# Editing an antibody Fv against a SnoaL-like domain protein

The target was a SnoaL-like domain protein from an unclassified Amycolatopsis. Its site consisted mainly of an exposed helix and the loop after it, flanked by neighboring strands and loops.

Target sequence: METVAEQFNARINAHDLTGLGRLMSDDHRFVDTGGNVVAGKRACLAAWSEFFVAFPEYRNVVDSVTTEGSRISITGHSICPGHPALEGPARWTAVISADELVAEWHVQQG

The binder was an antibody Fv with a heavy chain (HC) and a light chain (LC), each numbered sequentially rather than by an antibody scheme.

Starting design: VH: QVQLQQSGAELVKPGASVKLSCKASGYELLYVATYWVKQRPGQGLEWIGEIWTEDGEANFNEKFKSKATLTVDKSSSTAYMQLSSLTSEDSAVYYCTRMLFPGYWGQGTLVTVSA VL: DIQMTQSPASLSVSVGETVTITCRASENSFFGAAWYQQKQGKSPQLLVYAGDRLADGVPSRFSGSGSGTQYSLKINSLQSEDFGSYYCQHKGYNQLTFGGGTKLEIK

Predicted starting complex, target first:
């Protein structure tokens, strides 16, 4: 079965804001590679919407998935032709809520 | 091609309120926000806030939180901005825009606050 | 609070010259800067988004560059229709700020 973290990543690759919102807890947080935090589901959806407009070729490629309690880690790499600062090995960690929603999506360089 | 059509010029008295409109027509992206921008005569551009058509949620520049109210009518693709307690500092051209890609702007609405 | 510093505030140049306008933000711009052109009496028009991507229909003599907190707009071989005002725009996660503008005038 596909994990909720894998479903979340699939919505990122599909640029599917509605689908992302359905998978987010109300107190959802996004943490970028610099440690900056976007708090709240609404603010996160706004950030994703603008990111998809700015970088329509961006996608994440999954190599492996590890589950440890309420944390699901995905390793892989990002692709965005023409934008090497957005490309390369990455790790995405999802913190899963009791309702099986993504409470936090954390991006780290791989 | 998307067009943003704004309501006509307003001449209003201090202390009044005014409601400006921004109607989108043509092709639109599925999940979009309408941004509002102020420009006083001879001055630069100043962001007021934005509102998302899908859910009516708004985000504001802190400077304008008590001045501006944003609403949207999803069925007519029309965003609204109400400016309250008007002063001469509110005399400006107000633009609506999709801001980023594809970057469409309305023609602007002149608001003149005159005693 | 995001501070945006755009320079120069004005620039007097001749047709055919190359100009560079710069913009510095107090915070990183993850989404990249955008650049707008505004001619007298008209609405702003998007030139560049995501730091270096040209908007549809924008001539290739315009180019954007930069990342993080520092961005530039370059106009090669300036044409008479390029005179007007130019604004950078920074978008953070919760804030949007324009630079103070650059007025580009005929020498």
């Amino acid at each position: 079965m596909e994990t909720v973290a894998e479903q979340f990543n699939a919505r990122i690759n599909a640029h599917d804001l509605t689908g992302l919102g359905r998978l987010m807890s109300d107190d959802h947080r996004f943490v970028d590679t610099g440690g900056n935090v976007v708090a709240g589901k609404r603010a996160c959806l706004a950030a994703w919407s603008e990111f998809f407009v700015a970088f329509p070729e961006y996608r994440n490629v999954v190599d492996s998935v590890t589950t440890e309690g309420s944390r699901i880690s995905i390793t892989g790499h990002s692709i965005c032709p023409g934008h090497p600062a957005l490309e390369g090995p990455a790790r995405w960690t999802a913190v899963i809520s009791a309702d099986e929603l993504v409470a936090e999506w954390h991006v780290q360089q791989g | 091609q998307v067009q943003l059509q704004q309501s006509g010029a307003e001449l209003v008295k201090p202390g009044a309120s005014v409601k400006l409109s921004c109607k989108a027509s043509g092709y639109e992206l599925l999940y979009v926000a309408t941004y509002w921008v102020k420009q006083r005569p001879g001055q630069g551009l100043e962001w007021i806030g934005e509102i998302w058509t899908e859910d009516g949620e708004a985000n504001f520049n802190e400077k304008f939180k008590s001045k501006a109210t944003l609403t949207v009518d999803k069925s007519s693709s029309t965003a609204y901005m109400q400016l309250s307690s008007l002063t001469s500092e509110d005399s400006a051209v107000y633009y609506c825009t999709r801001m980023l890609f594809p970057g469409y702007w309305g023609q602007g609405t002149l608001v003149t606050v005159s005693a | 609070d995001i501070q945006m510093t755009q320079s120069p505030a004005s620039l007097s140049v001749s047709v055919g010259e190359t100009v560079t306008i710069t913009c510095r933000a107090s915070e990183n711009s993850f989404f990249g800067a955008a650049w707008y052109q505004q001619k007298q009496g008209k609405s702003p028009q998007l030139l560049v988004y995501a730091g270096d991507r040209l908007a549809d229909g924008v001539p290739s003599r315009f180019s954007g560059s930069g990342s993080g907190t520092q961005y530039s707009l370059k106009i090669n071989s300036l044409q008479s229709e390029d005179f007007g005002s130019y604004y950078c725009q920074h978008k953070g996660y919760n804030q949007l700020t324009f630079g103070g503008g650059t007025k580009l005038e005929i020498k």

All structures and changes in binding here were computed, not measured. Each mutant was built on the best design so far, the reference, and its edits were carried forward only if it outperformed that design.

## 1. HC 31 and LC 49

With Y to L at HC position 31 and Y to K at LC position 49, the binder was predicted to hold the target less firmly. HC Y31 in CDR-H1 had rested on target L17, while the framework residue LC Y49 grazed target A54. The mutant could not be placed reliably, so the cost of losing either ring remained unresolved.

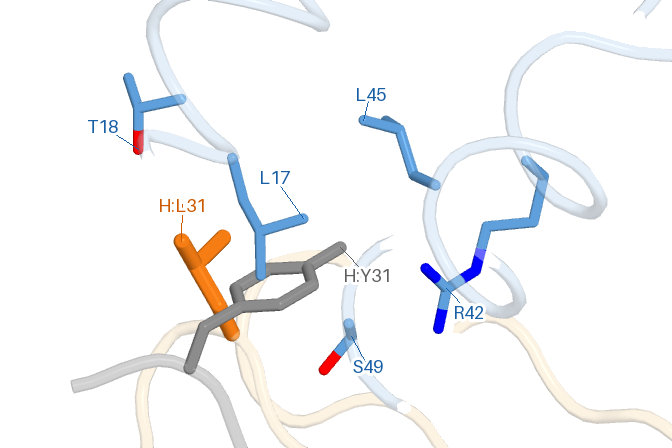
Y to L at HC 31 near target L17, R42 and L45, with the old side chain gray, the new one orange and target residues blue. Dashes in these pictures mark polar contacts in a single prediction; the text goes by what most predictions agree on, which may be fewer bonds.

## 2. HC 52

Predicted affinity fell with W to E at HC position 52. This CDR-H2 tryptophan had lain against target A46, and the mutant had no dependable binding geometry. A carboxylate was probably a poor cover for the alanine's methyl group, even with target R42 nearby.

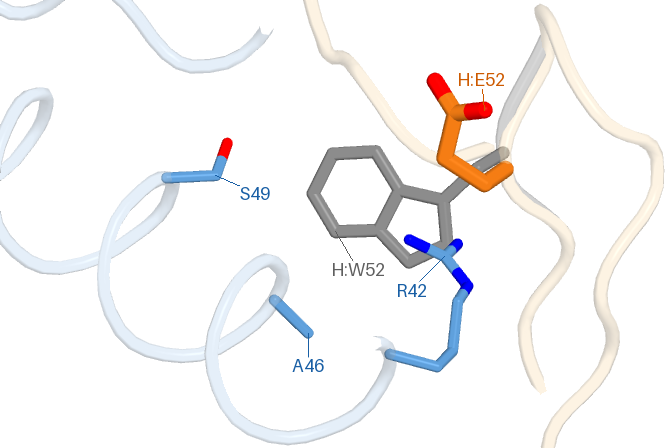
W to E at HC 52, beside target R42, A46 and S49.

## 3. HC 52

The mutant with W to F at HC position 52 was modelled as an improved binder and became the reference. Phenylalanine kept the contact with target A46 and added target R42, while HC Y31 also reached A46. The smaller ring may have let the heavy-chain loops settle closer to the helix while keeping the contact nonpolar.

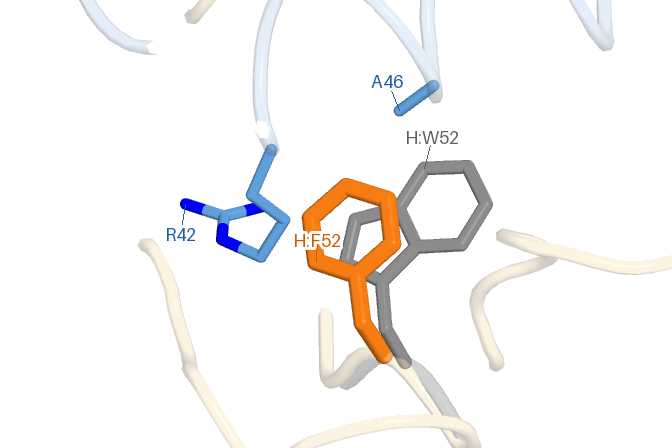
W to F at HC 52, beside target R42 and A46.

## 4. LC 30

With V replacing F at LC position 30, the binder was expected to grip more firmly, and the edit was kept. This CDR-L1 phenylalanine had touched target F51 and L86 in the starting model, but had no consistent partner in the reference. Neither did valine, leaving the gain unexplained.

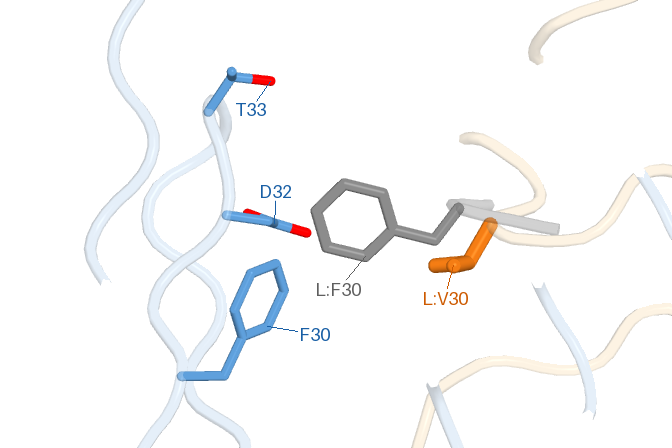
F to V at LC 30, near target F30, D32 and T33.

## 5. HC 100 and LC 31

Computed affinity improved for L to A at HC position 100 together with F to Y at LC position 31, and both were retained. The CDR-H3 alanine gave up leucine's contact with target E50, and HC Y35 hydrogen-bonded to that glutamate. LC Y31 stayed against target E50 and F51, but exchanged packing on target A47 for a hydrogen bond to its backbone. Both changes plausibly suited this partly polar surface, though their contributions could not be separated.

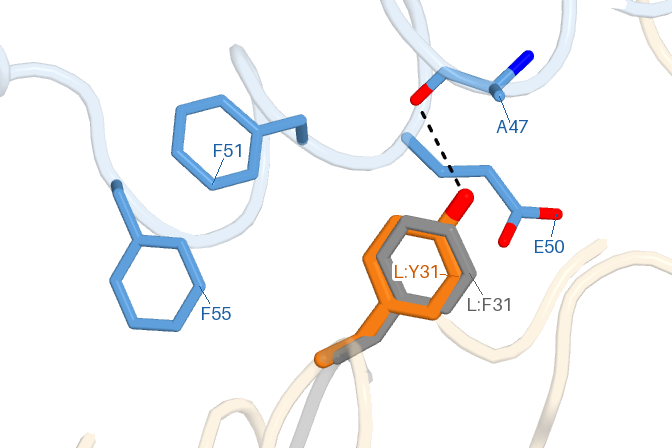
F to Y at LC 31, among target A47, E50, F51 and F55.

## 6. HC 101

The mutant with F to A at HC position 101 came out as a weaker predicted binder. The CDR-H3 ring had covered target V53 and A54, whereas alanine only brushed V53. The hydrogen bond from HC Y35 to target E50 also disappeared. In this reference, the ring apparently supplied useful nonpolar contact and may have steadied its neighbors.

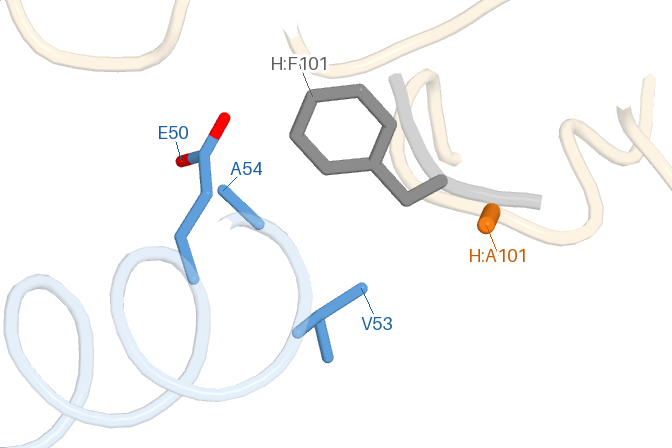
F to A at HC 101, facing target E50, V53 and A54.

## 7. LC 53

With R to Y at LC position 53, the modelled hold on the target was far weaker. This CDR-L2 arginine had hydrogen-bonded to the backbone of target A54, leaned on P56 and formed a salt bridge with target E57. The mutant yielded no trustworthy complex. Tyrosine lacks arginine's charge and flexibility, both probably needed where the target helix ends.

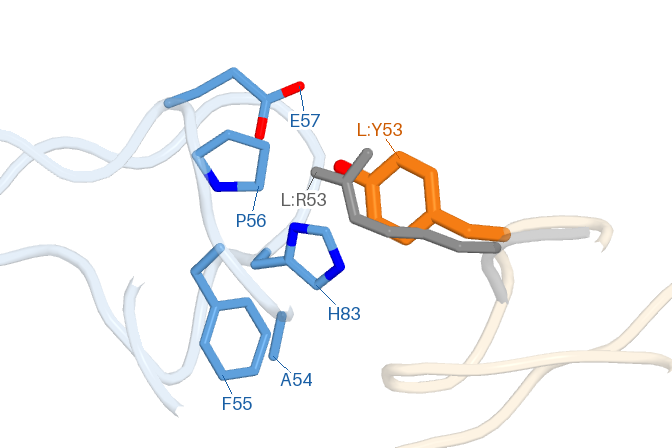
R to Y at LC 53, near target A54, P56, E57 and H83.

## 8. LC 52, 53 and 91

Predicted affinity dropped sharply for D to T at LC position 52, R to L at LC position 53 and K to R at LC position 91. In the reference, LC D52 hydrogen-bonded to target H83, LC R53 paired with target E57, and LC K91 in CDR-L3 paired with target E50. No reliable arrangement emerged for the mutant. Losing R53 was a likely cause given mutant 7, but the other edits could have contributed.

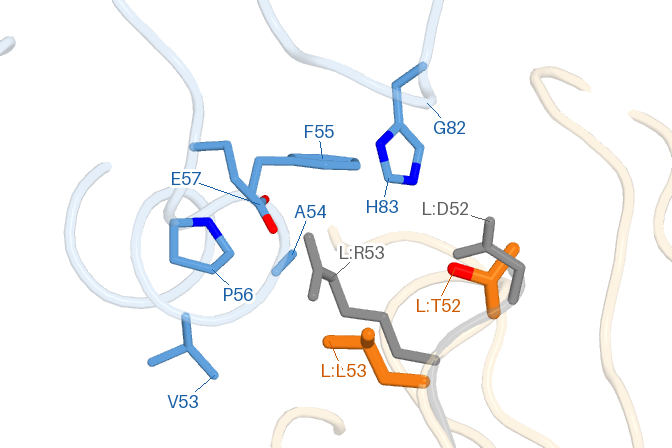
R to L at LC 53 and D to T at LC 52, near target A54, P56, E57 and H83.

## 9. HC 53 and 102

The mutant with T to P at HC position 53 and P to L at HC position 102 was predicted to bind better and became the reference. Neither position engaged the target consistently, before or after, although HC Y31 gained contact with target R42. Adding a proline to CDR-H2 and removing one from CDR-H3 may have adjusted the loops indirectly.

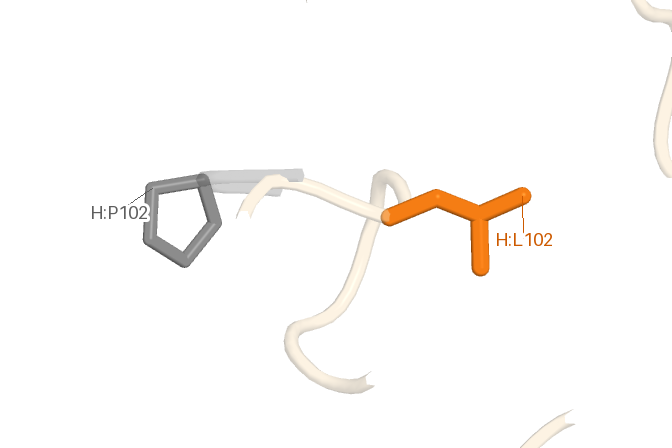
P to L at HC 102, with no target residue close enough to show.

## 10. HC 29, 31 and 35

With L to Y at HC position 29, Y to W at HC position 31 and Y to R at HC position 35, the binder was computed to hold less firmly. HC R35 turned a marginal contact with target E50 into a salt bridge, and HC E57 gained packing on target R42. However, HC W31 retained target R42 and L45 while losing L17 and A46, and position 29 lost its faint touch on target V53. The lost packing may have outweighed the new charge pair.

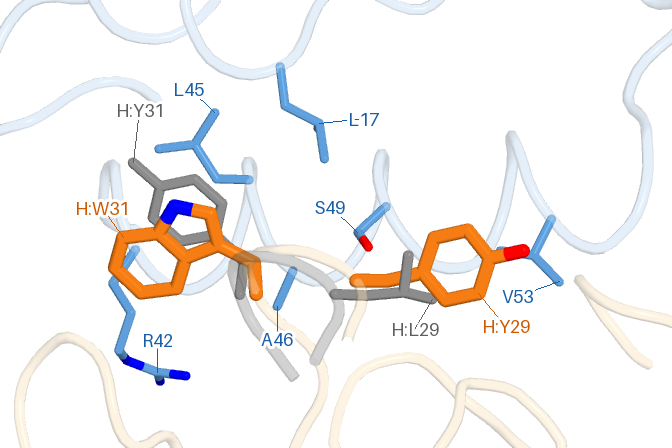
Y to W at HC 31 and L to Y at HC 29, near target L17, R42, L45, A46 and V53.

## 11. LC 51 and 96

Expected affinity was essentially unaltered by G to N at LC position 51 with L to V at LC position 96. These CDR-L2 and CDR-L3 positions had no stable target contacts in either form, consistent with their tolerance of change. The reference stood.

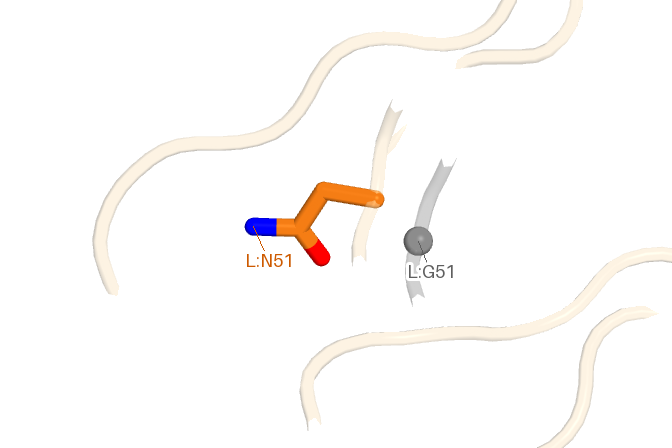
G to N at LC 51, with no target residue within drawing range.

## 12. LC 50

The mutant with A to F at LC position 50 was modelled as a severely compromised binder. The CDR-L2 alanine had sat directly against target A54, and the mutant found no convincing placement. Two alanines in contact leave little room, so the ring probably obstructed the close approach of the light chain.

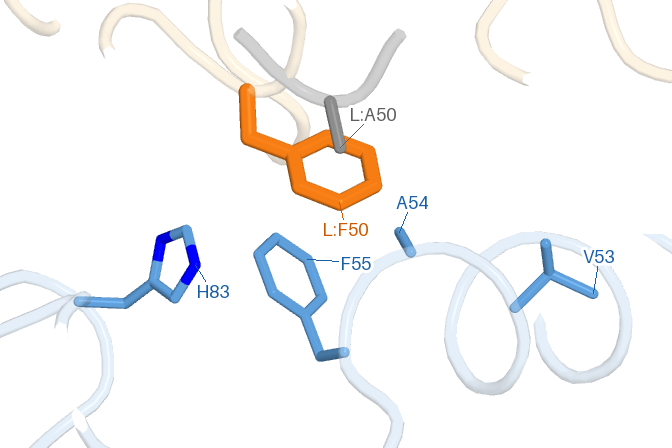
A to F at LC 50, facing target V53, A54, F55 and H83.

## 13. HC 28 and 99

With E to T at HC position 28 and M to G at HC position 99, the binder was predicted to hold about as firmly. Neither the CDR-H1 nor the CDR-H3 position made lasting target contact in either design. LC R53 picked up packing on target A54 without evident benefit, and both edits were dropped.

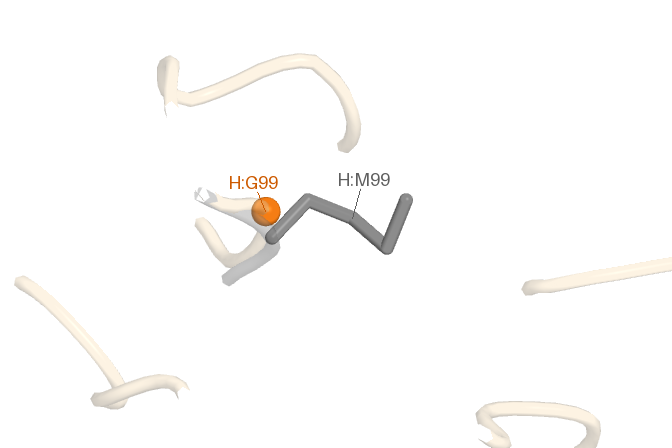
M to G at HC 99, with no target residue near enough to draw.

## 14. HC 30

Computed affinity declined for L to Q at HC position 30. The backbone of this CDR-H1 residue kept its hydrogen bond to target S49, and glutamine added one to target T18. The contacts did not explain the loss, though an exposed hydrogen bond often gains little because both partners must give up water.

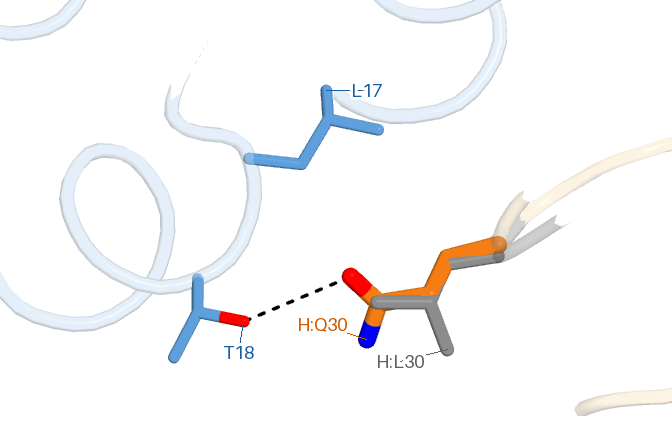
L to Q at HC 30, near target L17 and T18.

## 15. HC 99

The mutant with M to G alone at HC position 99 was roughly equivalent to the reference in predicted binding and was not kept. Neither residue held a target contact. As mutant 13 had suggested, this side chain seemed dispensable.

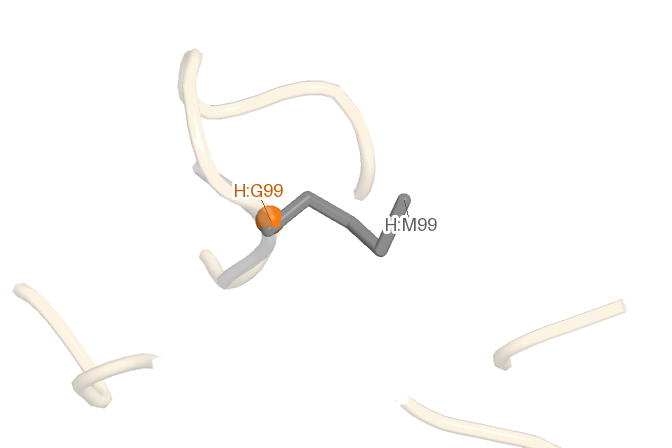
M to G at HC 99, with no target residue in drawing range.

## 16. HC 101, LC 52 and LC 92

With F to A at HC position 101, D to S at LC position 52 and G to S at LC position 92, the binder was predicted to hold more firmly, and all were kept. In this reference, HC F101 only skimmed target E50, V53 and A54, whereas alanine now sat against V53. LC 52 remained at the fringe of target H83, and LC 92 had no regular partner. Unlike in mutant 6, the ring had little contact to lose, possibly because neighboring HC 102 had changed. The gain could not be assigned to one edit.

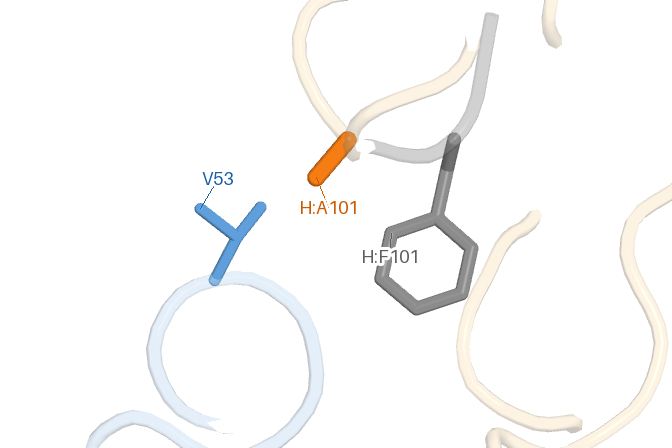
F to A at HC 101, beside target V53.

## What the predictions favor

Mutant 16 was the best design overall, with a confidently modelled interface and far better predicted binding than the start.

Final design: VH: QVQLQQSGAELVKPGASVKLSCKASGYELLYVATYWVKQRPGQGLEWIGEIFPEDGEANFNEKFKSKATLTVDKSSSTAYMQLSSLTSEDSAVYYCTRMAALGYWGQGTLVTVSA VL: DIQMTQSPASLSVSVGETVTITCRASENSVYGAAWYQQKQGKSPQLLVYAGSRLADGVPSRFSGSGSGTQYSLKINSLQSEDFGSYYCQHKSYNQLTFGGGTKLEIK

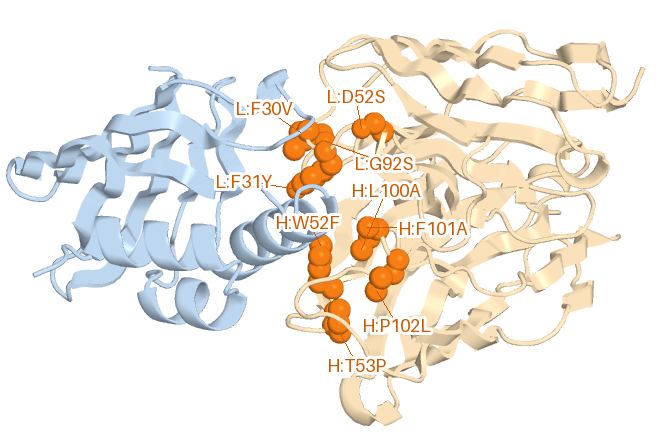
The whole final complex, with the target pale blue, the binder pale orange and side chains that differ from the start as orange spheres.

Around target R42, L45 and A46, the predictions favored aromatic cover: tyrosine at HC 31, and phenylalanine over tryptophan or glutamate at HC 52. Acidic HC D55 and E57 paired with R42, while the HC 30 backbone bonded to target S49. Further along, LC Y31 combined packing on target E50 and F51 with a hydrogen bond to the A47 backbone, and LC Y93 bonded to target D32.

The target's glutamates were met by positive charges, E50 by LC K91 and E57 by LC R53. The nonpolar patch at target V53, A54 and F55 suited close contact from alanine at LC 50, supported by LC Y49, while the preferred size at HC 101 depended on the other edits present. Above all, the predictions argued against bulk at LC 50, an acid at HC 52 and neutral replacements for LC R53.